# Fitting a nanobody to a mixed polar and apolar site on P-II

The site on nitrogen regulatory protein P-II mixes small hydrophobic patches with charges of both signs and exposed backbone. A binder has to cover the apolar surface while finding partners for the polar groups it shields from water. The binder here is a 126-residue nanobody. All structures and binding outcomes are computational estimates, and none has been measured.

Target sequence: MTDTGYRKIEILLDAPLVPRLVDIARQAGITGYTIFPTLGGAGQGGLWSEDLVAGADTKVLFWTVVSLDKAAALQDAVEPLLTAYGMVWVATAADVLRPGRF

Starting nanobody: QVQLVESGGGLVQAGGSLRLSCAASGRLDDVFAMGWFRQAQGKEREFVATILWSSGRTYYTNSVKGRFTISRDDATNTVYLQMNSLKPEDTAIYYCAALLPTPSSKSSGYNGFDYWGQGTQVTVSS

Backbone model:
């Protein structure tokens, strides 16, 4: 995979923690992101579903595409919190059609 | 404010068990999760276990998985850490901590948790 200078970052987290993650992302210079709801799933912490438990059990996906320096800053801030917050981090290289917009 | 008081620490032989308790009081309506951290002499404080308040979902650091169990009692606002098959490497001060869902500049604490207890010593002899 060729390094394009951009990363697509996906973070799965419990919905109540979104304000904390958004604040961390803003401090890393990230101003554009999307929050996707999830229908449910399974992981090391067990099952979750919008139907299984009251709404506070819902997980969401934080999605963003950013430059390498912003991705590194976000990773540094998030990495020590991953297990304690129960978050999953995935980053992949991204080719973007309009690079000046990230 | 949230106040946390740990108890149940002590001296135990390797292979033994201890149960730590953390009594929580104060404004608990906003607590998202509670957890346990530990700090061995000369080392940084490390995450041990978390339990999410609404879902009951639990997370553990790898070195304690299968040996430690975090649980809670809503009636008494108490979180427990059952520690089985203890090893000398588990020797540390164990801290209870609480995580609120909304960030607060006044309560930003160690490792992203907002409120902390005073700690309880666990010593595992070989």
């Amino acid at each position: 995979m060729t390094d394009t200078g951009y990363r697509k970052i996906e973070i799965l987290l419990d919905a109540p923690l979104v304000p904390r993650l958004v604040d961390i992302a803003r401090q890393a210079g990230i101003t554009g992101y999307t929050i996707f709801p999830t229908l449910g799933g399974a992981g090391q912490g067990g099952l979750w579903s919008e139907d299984l438990v009251a709404g506070a059990d819902t997980k969401v996906l934080f999605w963003t595409v950013v430059s390498l320096d912003k991705a590194a800053a976000l990773q540094d801030a998030v990495e020590p919190l991953l297990t304690a917050y129960g978050m999953v981090w995935v980053a992949t290289a991204a080719d973007v059609l309009r690079p000046g917009r990230f | 404010q949230v106040q946390l008081v740990e108890s149940g620490g002590g001296l135990v032989q390797a292979g033994g068990s201890l149960r730590l308790s953390c009594a929580a009081s104060g404004r608990l309506d906003d607590v998202f999760a509670m957890g346990w951290f530990r700090q061995a002499q000369g080392k940084e404080r490390e995450f041990v276990a978390t339990i999410l308040w609404s879902s009951g979902r639990t997370y553990y650091t790898n070195s304690v998985k299968g040996r430690f169990t975090i649980s809670r009692d809503d009636a008494t606002n108490t979180v427990y850490l059952q520690m089985n098959s203890l090893k000398p490497e588990d020797t540390a001060i164990y801290y209870c901590a609480a995580l609120l869902p909304t960030p607060s500049s006044k309560s930003s604490g160690y490792n992203g948790f907002d409120y902390w207890g005073q700690g309880t010593q666990v010593t595992v002899s070989s």

Numbering runs sequentially along each chain and follows no antibody scheme. Target residues are labelled as such; all others belong to the binder. Each variant is built on the current lead, initially the starting nanobody.

## 1. T50I and N111H

T50 in CDR2 hydrogen-bonds to the backbone of target A84, and N111 in CDR3 grazes target L81. When both replacements are introduced, the predicted complex is far weaker. No reliable pose emerges, so contacts cannot explain the result. Isoleucine lacks threonine's hydroxyl, but either replacement could be responsible.

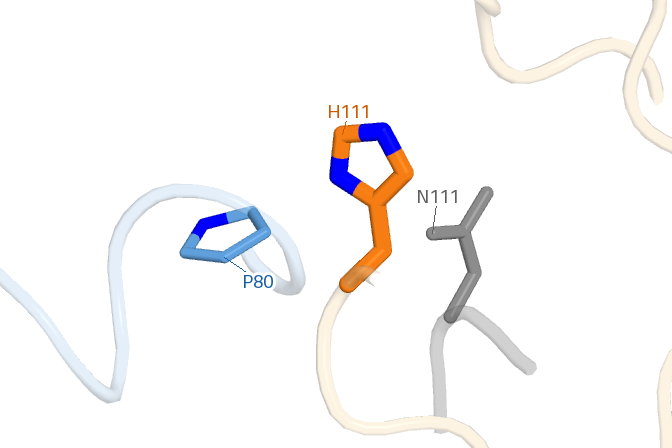
N111H beside target P80, with the old side chain in gray, the new one in orange and the target in blue. These views use one predicted model apiece and draw its polar contacts as dashes; the text counts only contacts that most of the models share.

## 2. P101Q

P101 in CDR3 rests against target P16. Carrying P101Q, the binder forms a modelled interaction that roughly matches that of the current lead, and the replacement is not kept. Glutamine preserves the contact, although L99 leaves target L17. The proline ring appears dispensable here.

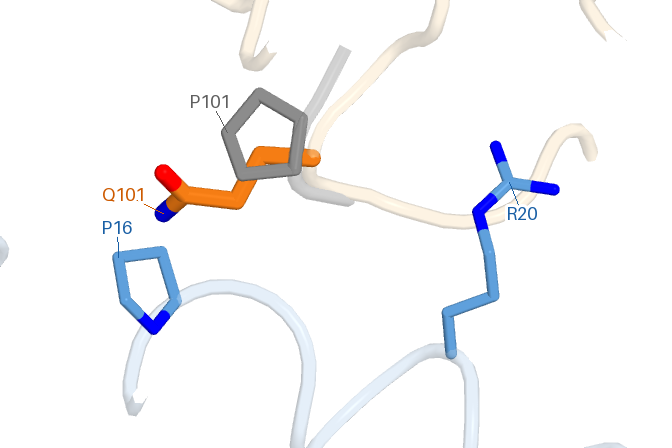
P101Q with target P16 and R20.

## 3. F32V and S105Y

F32 in CDR1 lies against target D14, P16 and L17, while S105 in CDR3 has no persistent contact. Predicted affinity after F32V and S105Y: greatly improved. This variant becomes the current lead.

V32 retains only target P16, and Y105 finds no steady partner. In CDR2, L52 now reaches target L17, while Y59 hydrogen-bonds to target D14 and meets target Q44. L99 loses target L17 and R20. Removing the bulky ring may let CDR2 settle closer, but neither replacement is tested alone.

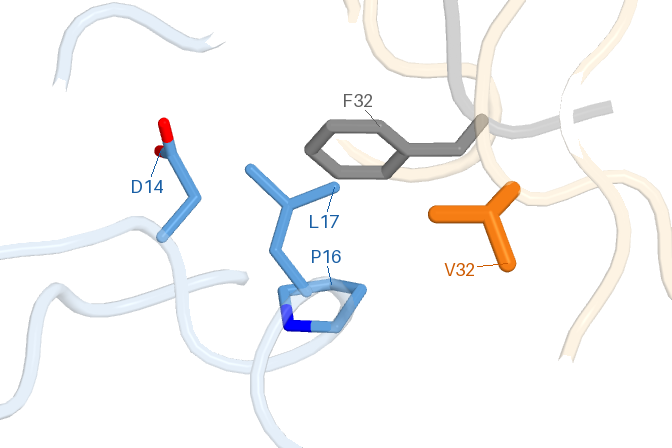
F32V with target D14, P16 and L17.

## 4. R57Y and S107N

R57 in CDR2 forms a salt bridge with target D14, bonds to the backbone of target D57 and lies along target G45 and K59. S107 in CDR3 has no regular partner. In the prediction, this variant seems to bind far less strongly than the current lead.

Both new side chains only skim the target, and Y59 loses target Q44 and G45. The missing salt bridge and backbone bond are the likeliest cause, though S107N may contribute.

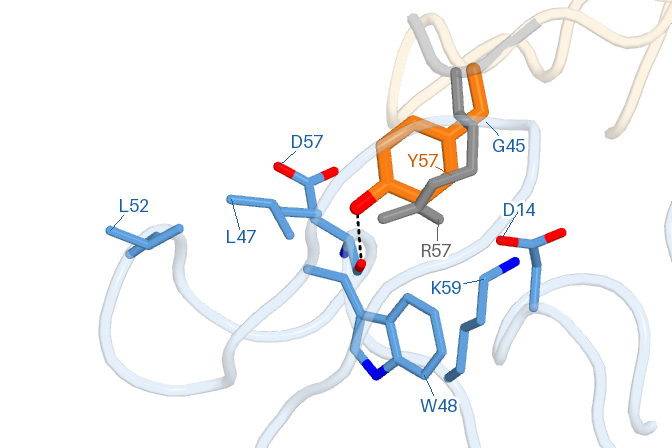
R57Y among target residues D14, G45, L47, W48, D57 and K59.

## 5. L100D

L100 in CDR3 hydrogen-bonds through its backbone to target R20. The computed outcome for L100D, compared with the current lead, is a gain, and the replacement is carried forward.

The backbone bond persists, L99 regains target L17, and P101 now leans on target R20. No new salt bridge appears, so the benefit may come from general attraction to the arginine or a better seated loop.

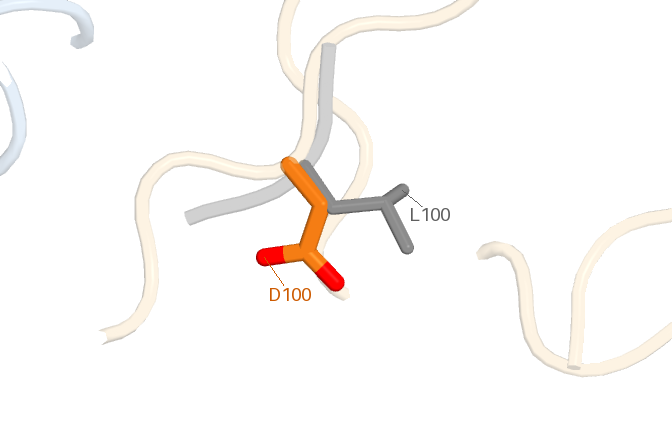
L100D, with no target residue near enough to be drawn.

## 6. A33M

A33 in CDR1 makes no lasting contact. In the A33M variant, the binder's predicted hold is essentially unchanged, so alanine stays. Methionine reaches target L17 and Y85, and T50 and F113 gain packing, while Y59 stops packing against target D14. These changes may offset one another.

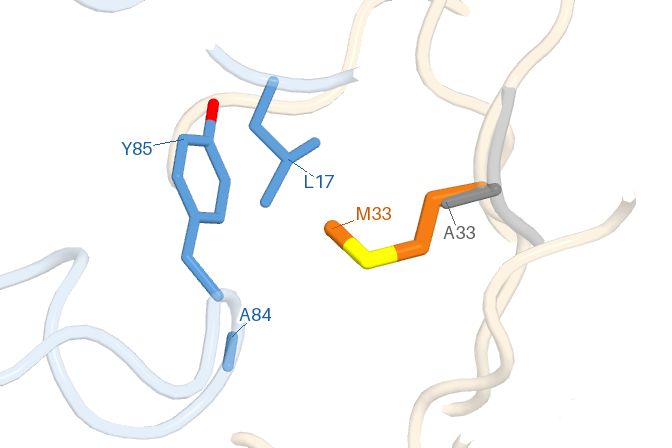
A33M with target L17, A84 and Y85.

## 7. Y59N

Y59 hydrogen-bonds to target D14 and K59 and nestles against target D14, Q44, G45, Y85 and G86. When Y59N is introduced, the modelled complex is much weaker.

Asparagine bonds instead to the backbone of target T83 and A84, and G112 loses its bond to target R20. The short amide probably cannot reach the charged pair, and new packing elsewhere does not compensate.

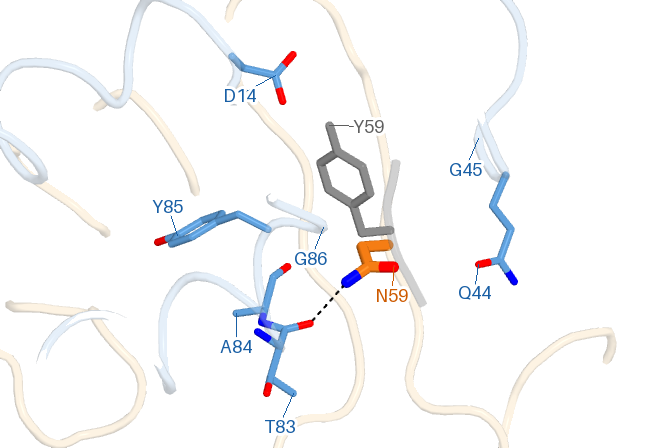
Y59N with target D14, Q44, G45 and T83 through G86.

## 8. G112R

G112 in CDR3 uses its backbone to hydrogen-bond to target R20 and Y85. Carrying G112R, the binder is expected to interact far more weakly than the current lead.

Both bonds vanish, arginine finds no stable partner, and L99 slips off target L17. The loop may need glycine's small size or unusual backbone angles, and positive charge near target R20 could add repulsion.

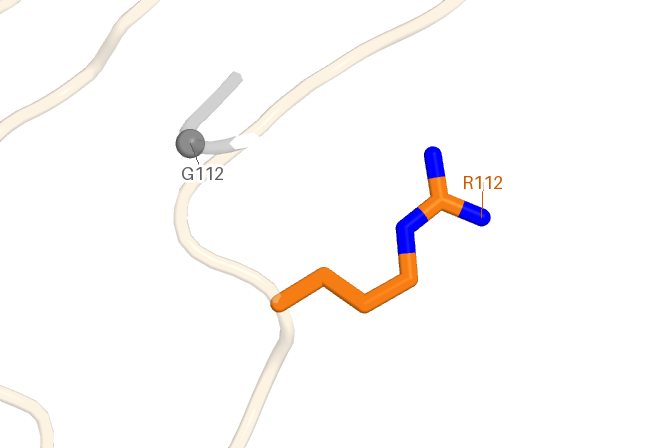
G112R with the old binder overlaid on the new pose and no target residue within drawing range.

## 9. D114W

D114 in CDR3 forms a salt bridge with target R20. Predicted affinity after D114W: sharply reduced. The variant cannot be placed on the target with confidence, so its contacts are unknown. Trading a charge partner for a bulky neutral ring is a plausible cause.

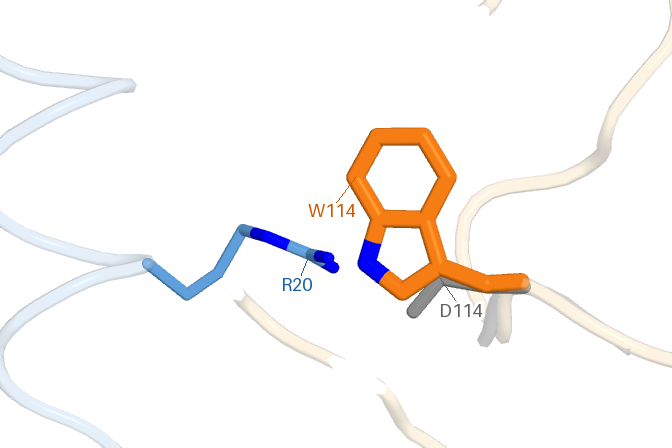
D114W near target R20, with the variant overlaid on the earlier design's pose.

## 10. L99E

L99 in CDR3 sits against target L17 and Y85. The modelled L99E variant seems to bind much less strongly than the current lead.

Glutamate gains a salt bridge to target R20 and a hydrogen bond to target Y85, but gives up target L17. D100 and P101 both lose their contacts with target R20. Burying a carboxylate in an apolar spot and disturbing the arginine's other partners probably costs more than the new bonds return.

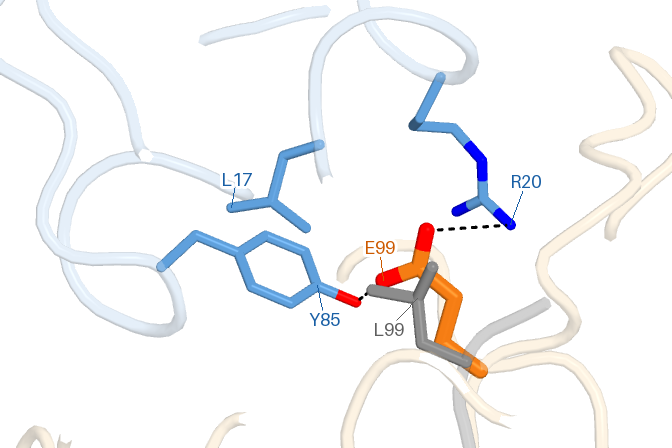
L99E with target L17, R20 and Y85.

## 11. Y59F

Y59F removes only the hydroxyl through which Y59 bonds to target D14 and K59. The predicted outcome, relative to the current lead, is a large loss.

The ring lies against target A84, Y85 and G86, but both hydrogen bonds are gone. So small a change suggests that the hydroxyl is central and that aromatic packing alone is insufficient.

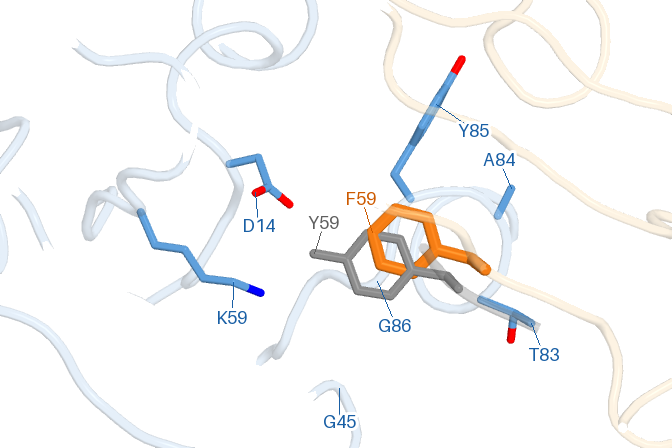
Y59F with target D14, G45, K59 and T83 through G86.

## 12. L52I and N111F

L52 contacts target D14 and L17, while N111 only brushes target L81. In this variant, the binder's computed hold is weaker.

I52 keeps the same partners and F111 meets target P80, but L99 loses target L17 and P101 loses target R20. The new ring may displace CDR3, although the two effects are not separated.

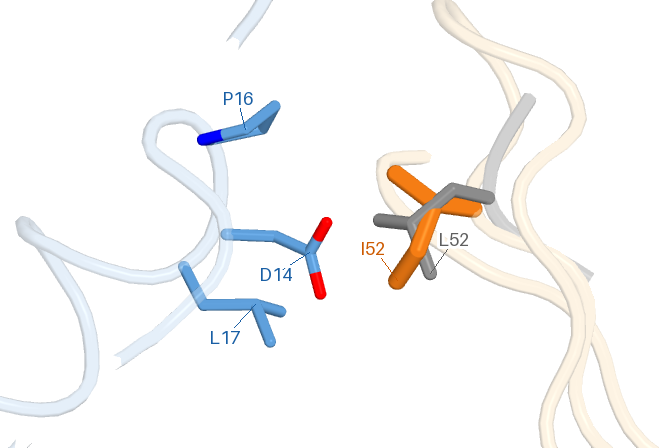
L52I with target D14, P16 and L17.

## 13. L99F

L99F puts an aromatic ring where leucine touches target L17 and Y85. When it is introduced, the predicted complex is far weaker.

Phenylalanine keeps both partners and adds target R20, while P101 loses that arginine and Y59 no longer packs against target D14. L99E shows the same losses, suggesting that a side chain intruding on target R20 from here disturbs the surrounding fit, whatever its polarity.

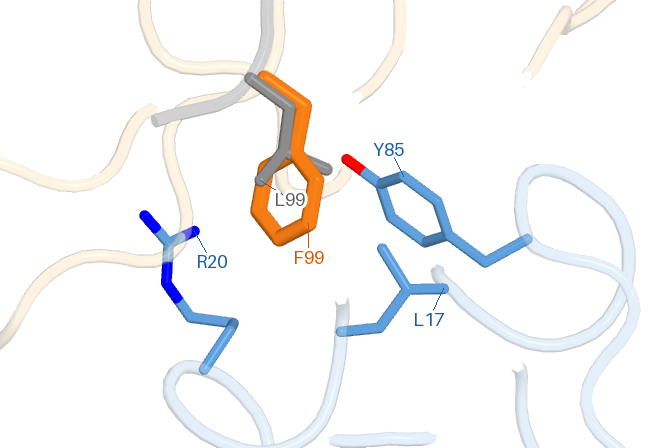
L99F with target L17, R20 and Y85.

## 14. A33M and P101L

A33 has no steady partner, and P101 leans on target R20. Carrying both replacements, the binder forms a predicted interaction about equal to that of the current lead, and neither is kept.

M33 again reaches target L17 and Y85, and L101 shifts to target P19. Meanwhile V32 loses target P16 and L99 loses target L17, so packing seems merely redistributed.

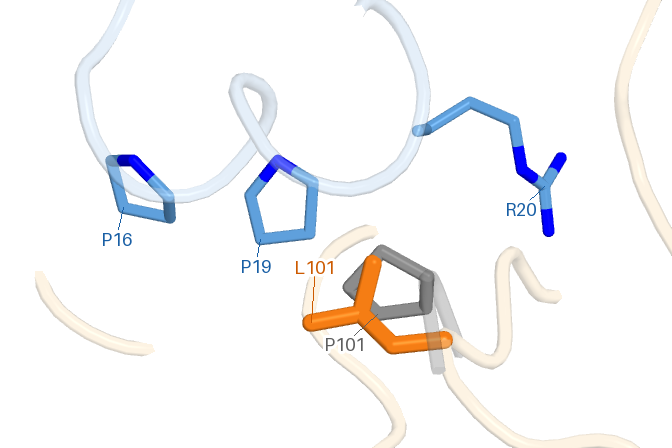
P101L with target P16, P19 and R20.

## 15. S107D

S107 makes no consistent contact with the target. Computed affinity after S107D: about unchanged, and serine stays. Aspartate also finds no partner, as expected if this position mostly faces solvent.

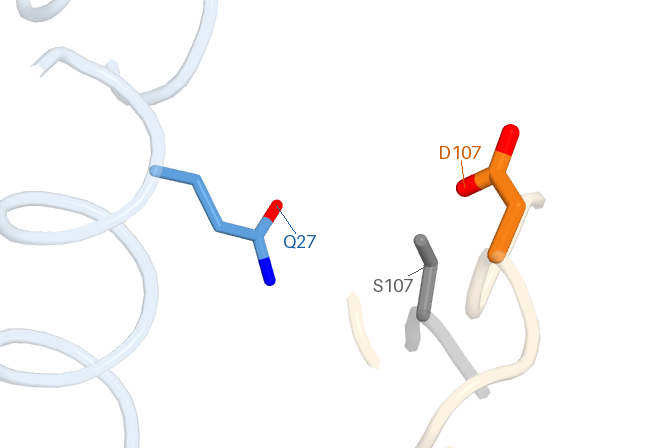
S107D with target Q27.

## 16. P101G and D114H

P101 and D114 both engage target R20, by packing and by a salt bridge respectively. In the model, this variant seems to bind less strongly than the current lead.

H114 touches the arginine without a salt bridge, G101 hardly reaches it, and G112 loses its bond to it. Since other replacements of P101 are tolerated, the lost charge is the likelier cause, though glycine may also loosen the loop.

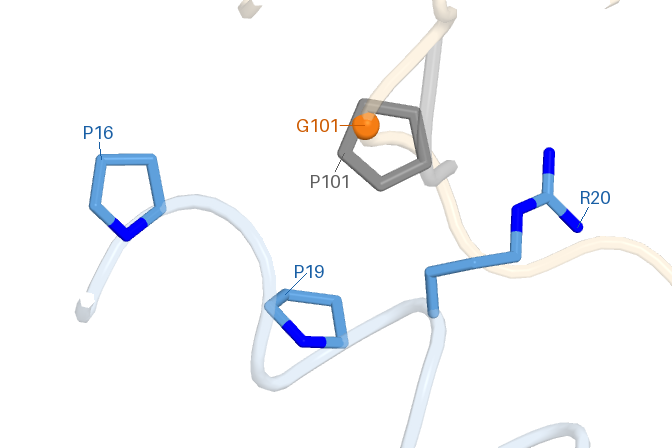
P101G with target P16, P19 and R20.

## 17. S55G and Y59L

S55 in CDR2 rests on target D57, and Y59 links target D14 and K59. The predicted outcome for the pair, against the current lead, is a large loss.

G55 makes only glancing contact, L59 retains just target Y85 and G86, and R57 comes away from target K59. The missing tyrosine hydroxyl probably matters again, with an unknown share due to S55G.

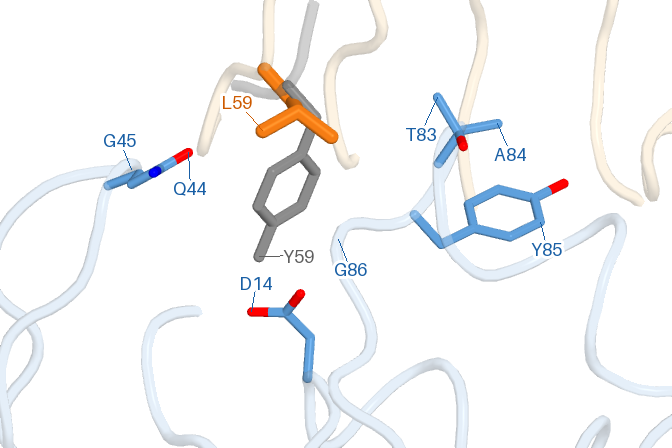
Y59L with target D14, Q44, G45 and T83 through G86.

## 18. L52I and P103I

L52 touches target D14 and L17, while P103 in CDR3 has no stable contact in the current lead. In this variant, the binder's predicted hold is stronger, and both replacements are carried forward.

I52 keeps its partners, and the backbone of I103 hydrogen-bonds to target R20. Y105 now lies against target R20 and I24, with a backbone hydrogen bond to target D23. Removing proline's constraint may let CDR3 settle along the helix. L52I also occurs in the weaker variant 12, which points toward P103I without isolating it.

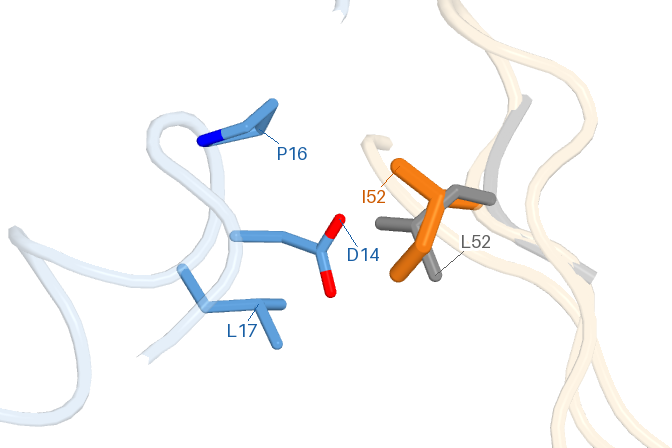
L52I beside target D14, P16 and L17.

## 19. S55N and Y59R

S55 touches target D57. Y59 bonds to target D14 and K59 and also rests on target Y85 and G86. When both replacements are introduced, the modelled complex is weaker.

N55 adds a hydrogen bond to target D57. R59 forms a salt bridge with target D14, but loses target Y85 and brings positive charge close to target K59. Repulsion and lost ring packing may outweigh the new bonds, though S55N is not tested separately.

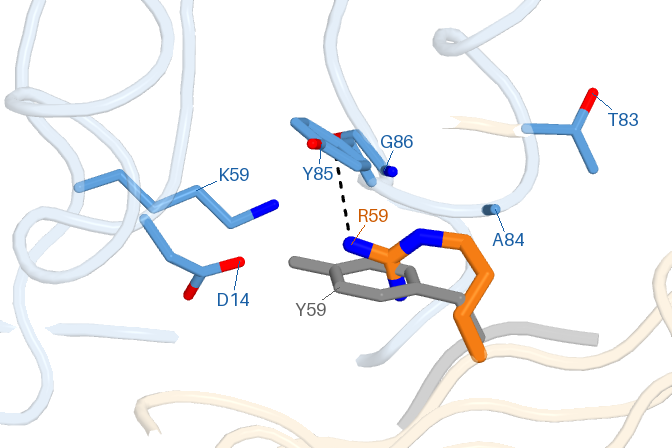
Y59R with target D14, K59 and T83 through G86.

## What the target wants from a binder

The best design is variant 18, carrying F32V, L52I, L100D, P103I and S105Y. It is predicted to bind far better than the starting nanobody, with a confidently modelled interface.

Final nanobody: QVQLVESGGGLVQAGGSLRLSCAASGRLDDVVAMGWFRQAQGKEREFVATIIWSSGRTYYTNSVKGRFTISRDDATNTVYLQMNSLKPEDTAIYYCAALDPTISYKSSGYNGFDYWGQGTQVTVSS

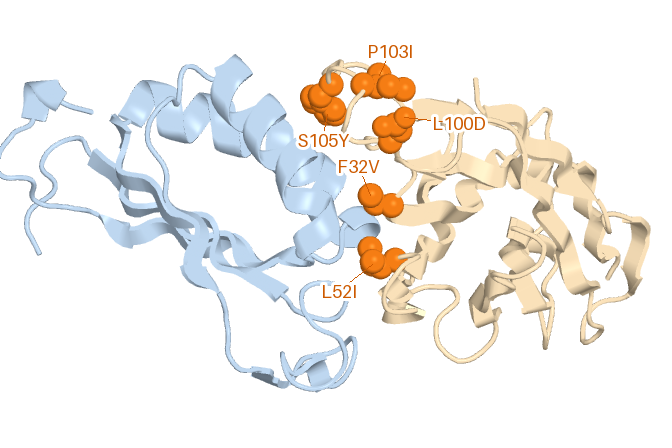
The final complex, with the target in pale blue, the binder in pale orange and side chains that differ from the start as orange spheres.

The predictions favor two polar anchors. In CDR2, arginine at 57 pairs with target D14, while tyrosine at 59 offers a neutral hydroxyl to both target D14 and K59. In CDR3, aspartate at 114 pairs with target R20, supported by backbone bonds from D100, I103 and G112. An acidic residue is favored at 100, and glycine at 112.

Around these anchors, the predictions favor moderately sized apolar side chains: leucine at 99 against target L17 and Y85, leucine or isoleucine at 52, and probably valine at 32. Y105 covers the target helix in the design with isoleucine at 103, though the evidence at 32, 52, 103 and 105 comes only from paired replacements. Framework F47 and the T50 hydrogen bond hold the edge at target A84. Positions 33, 101 and 107 tolerate some change without predicted benefit.

The models argue against removing the hydroxyl at 59, neutralizing 57 or 114, placing a large cation at 112, or putting a carboxylate or a ring at 99. Here a new contact, even a salt bridge, appears to be worth little if it displaces the existing partners of target D14 or R20.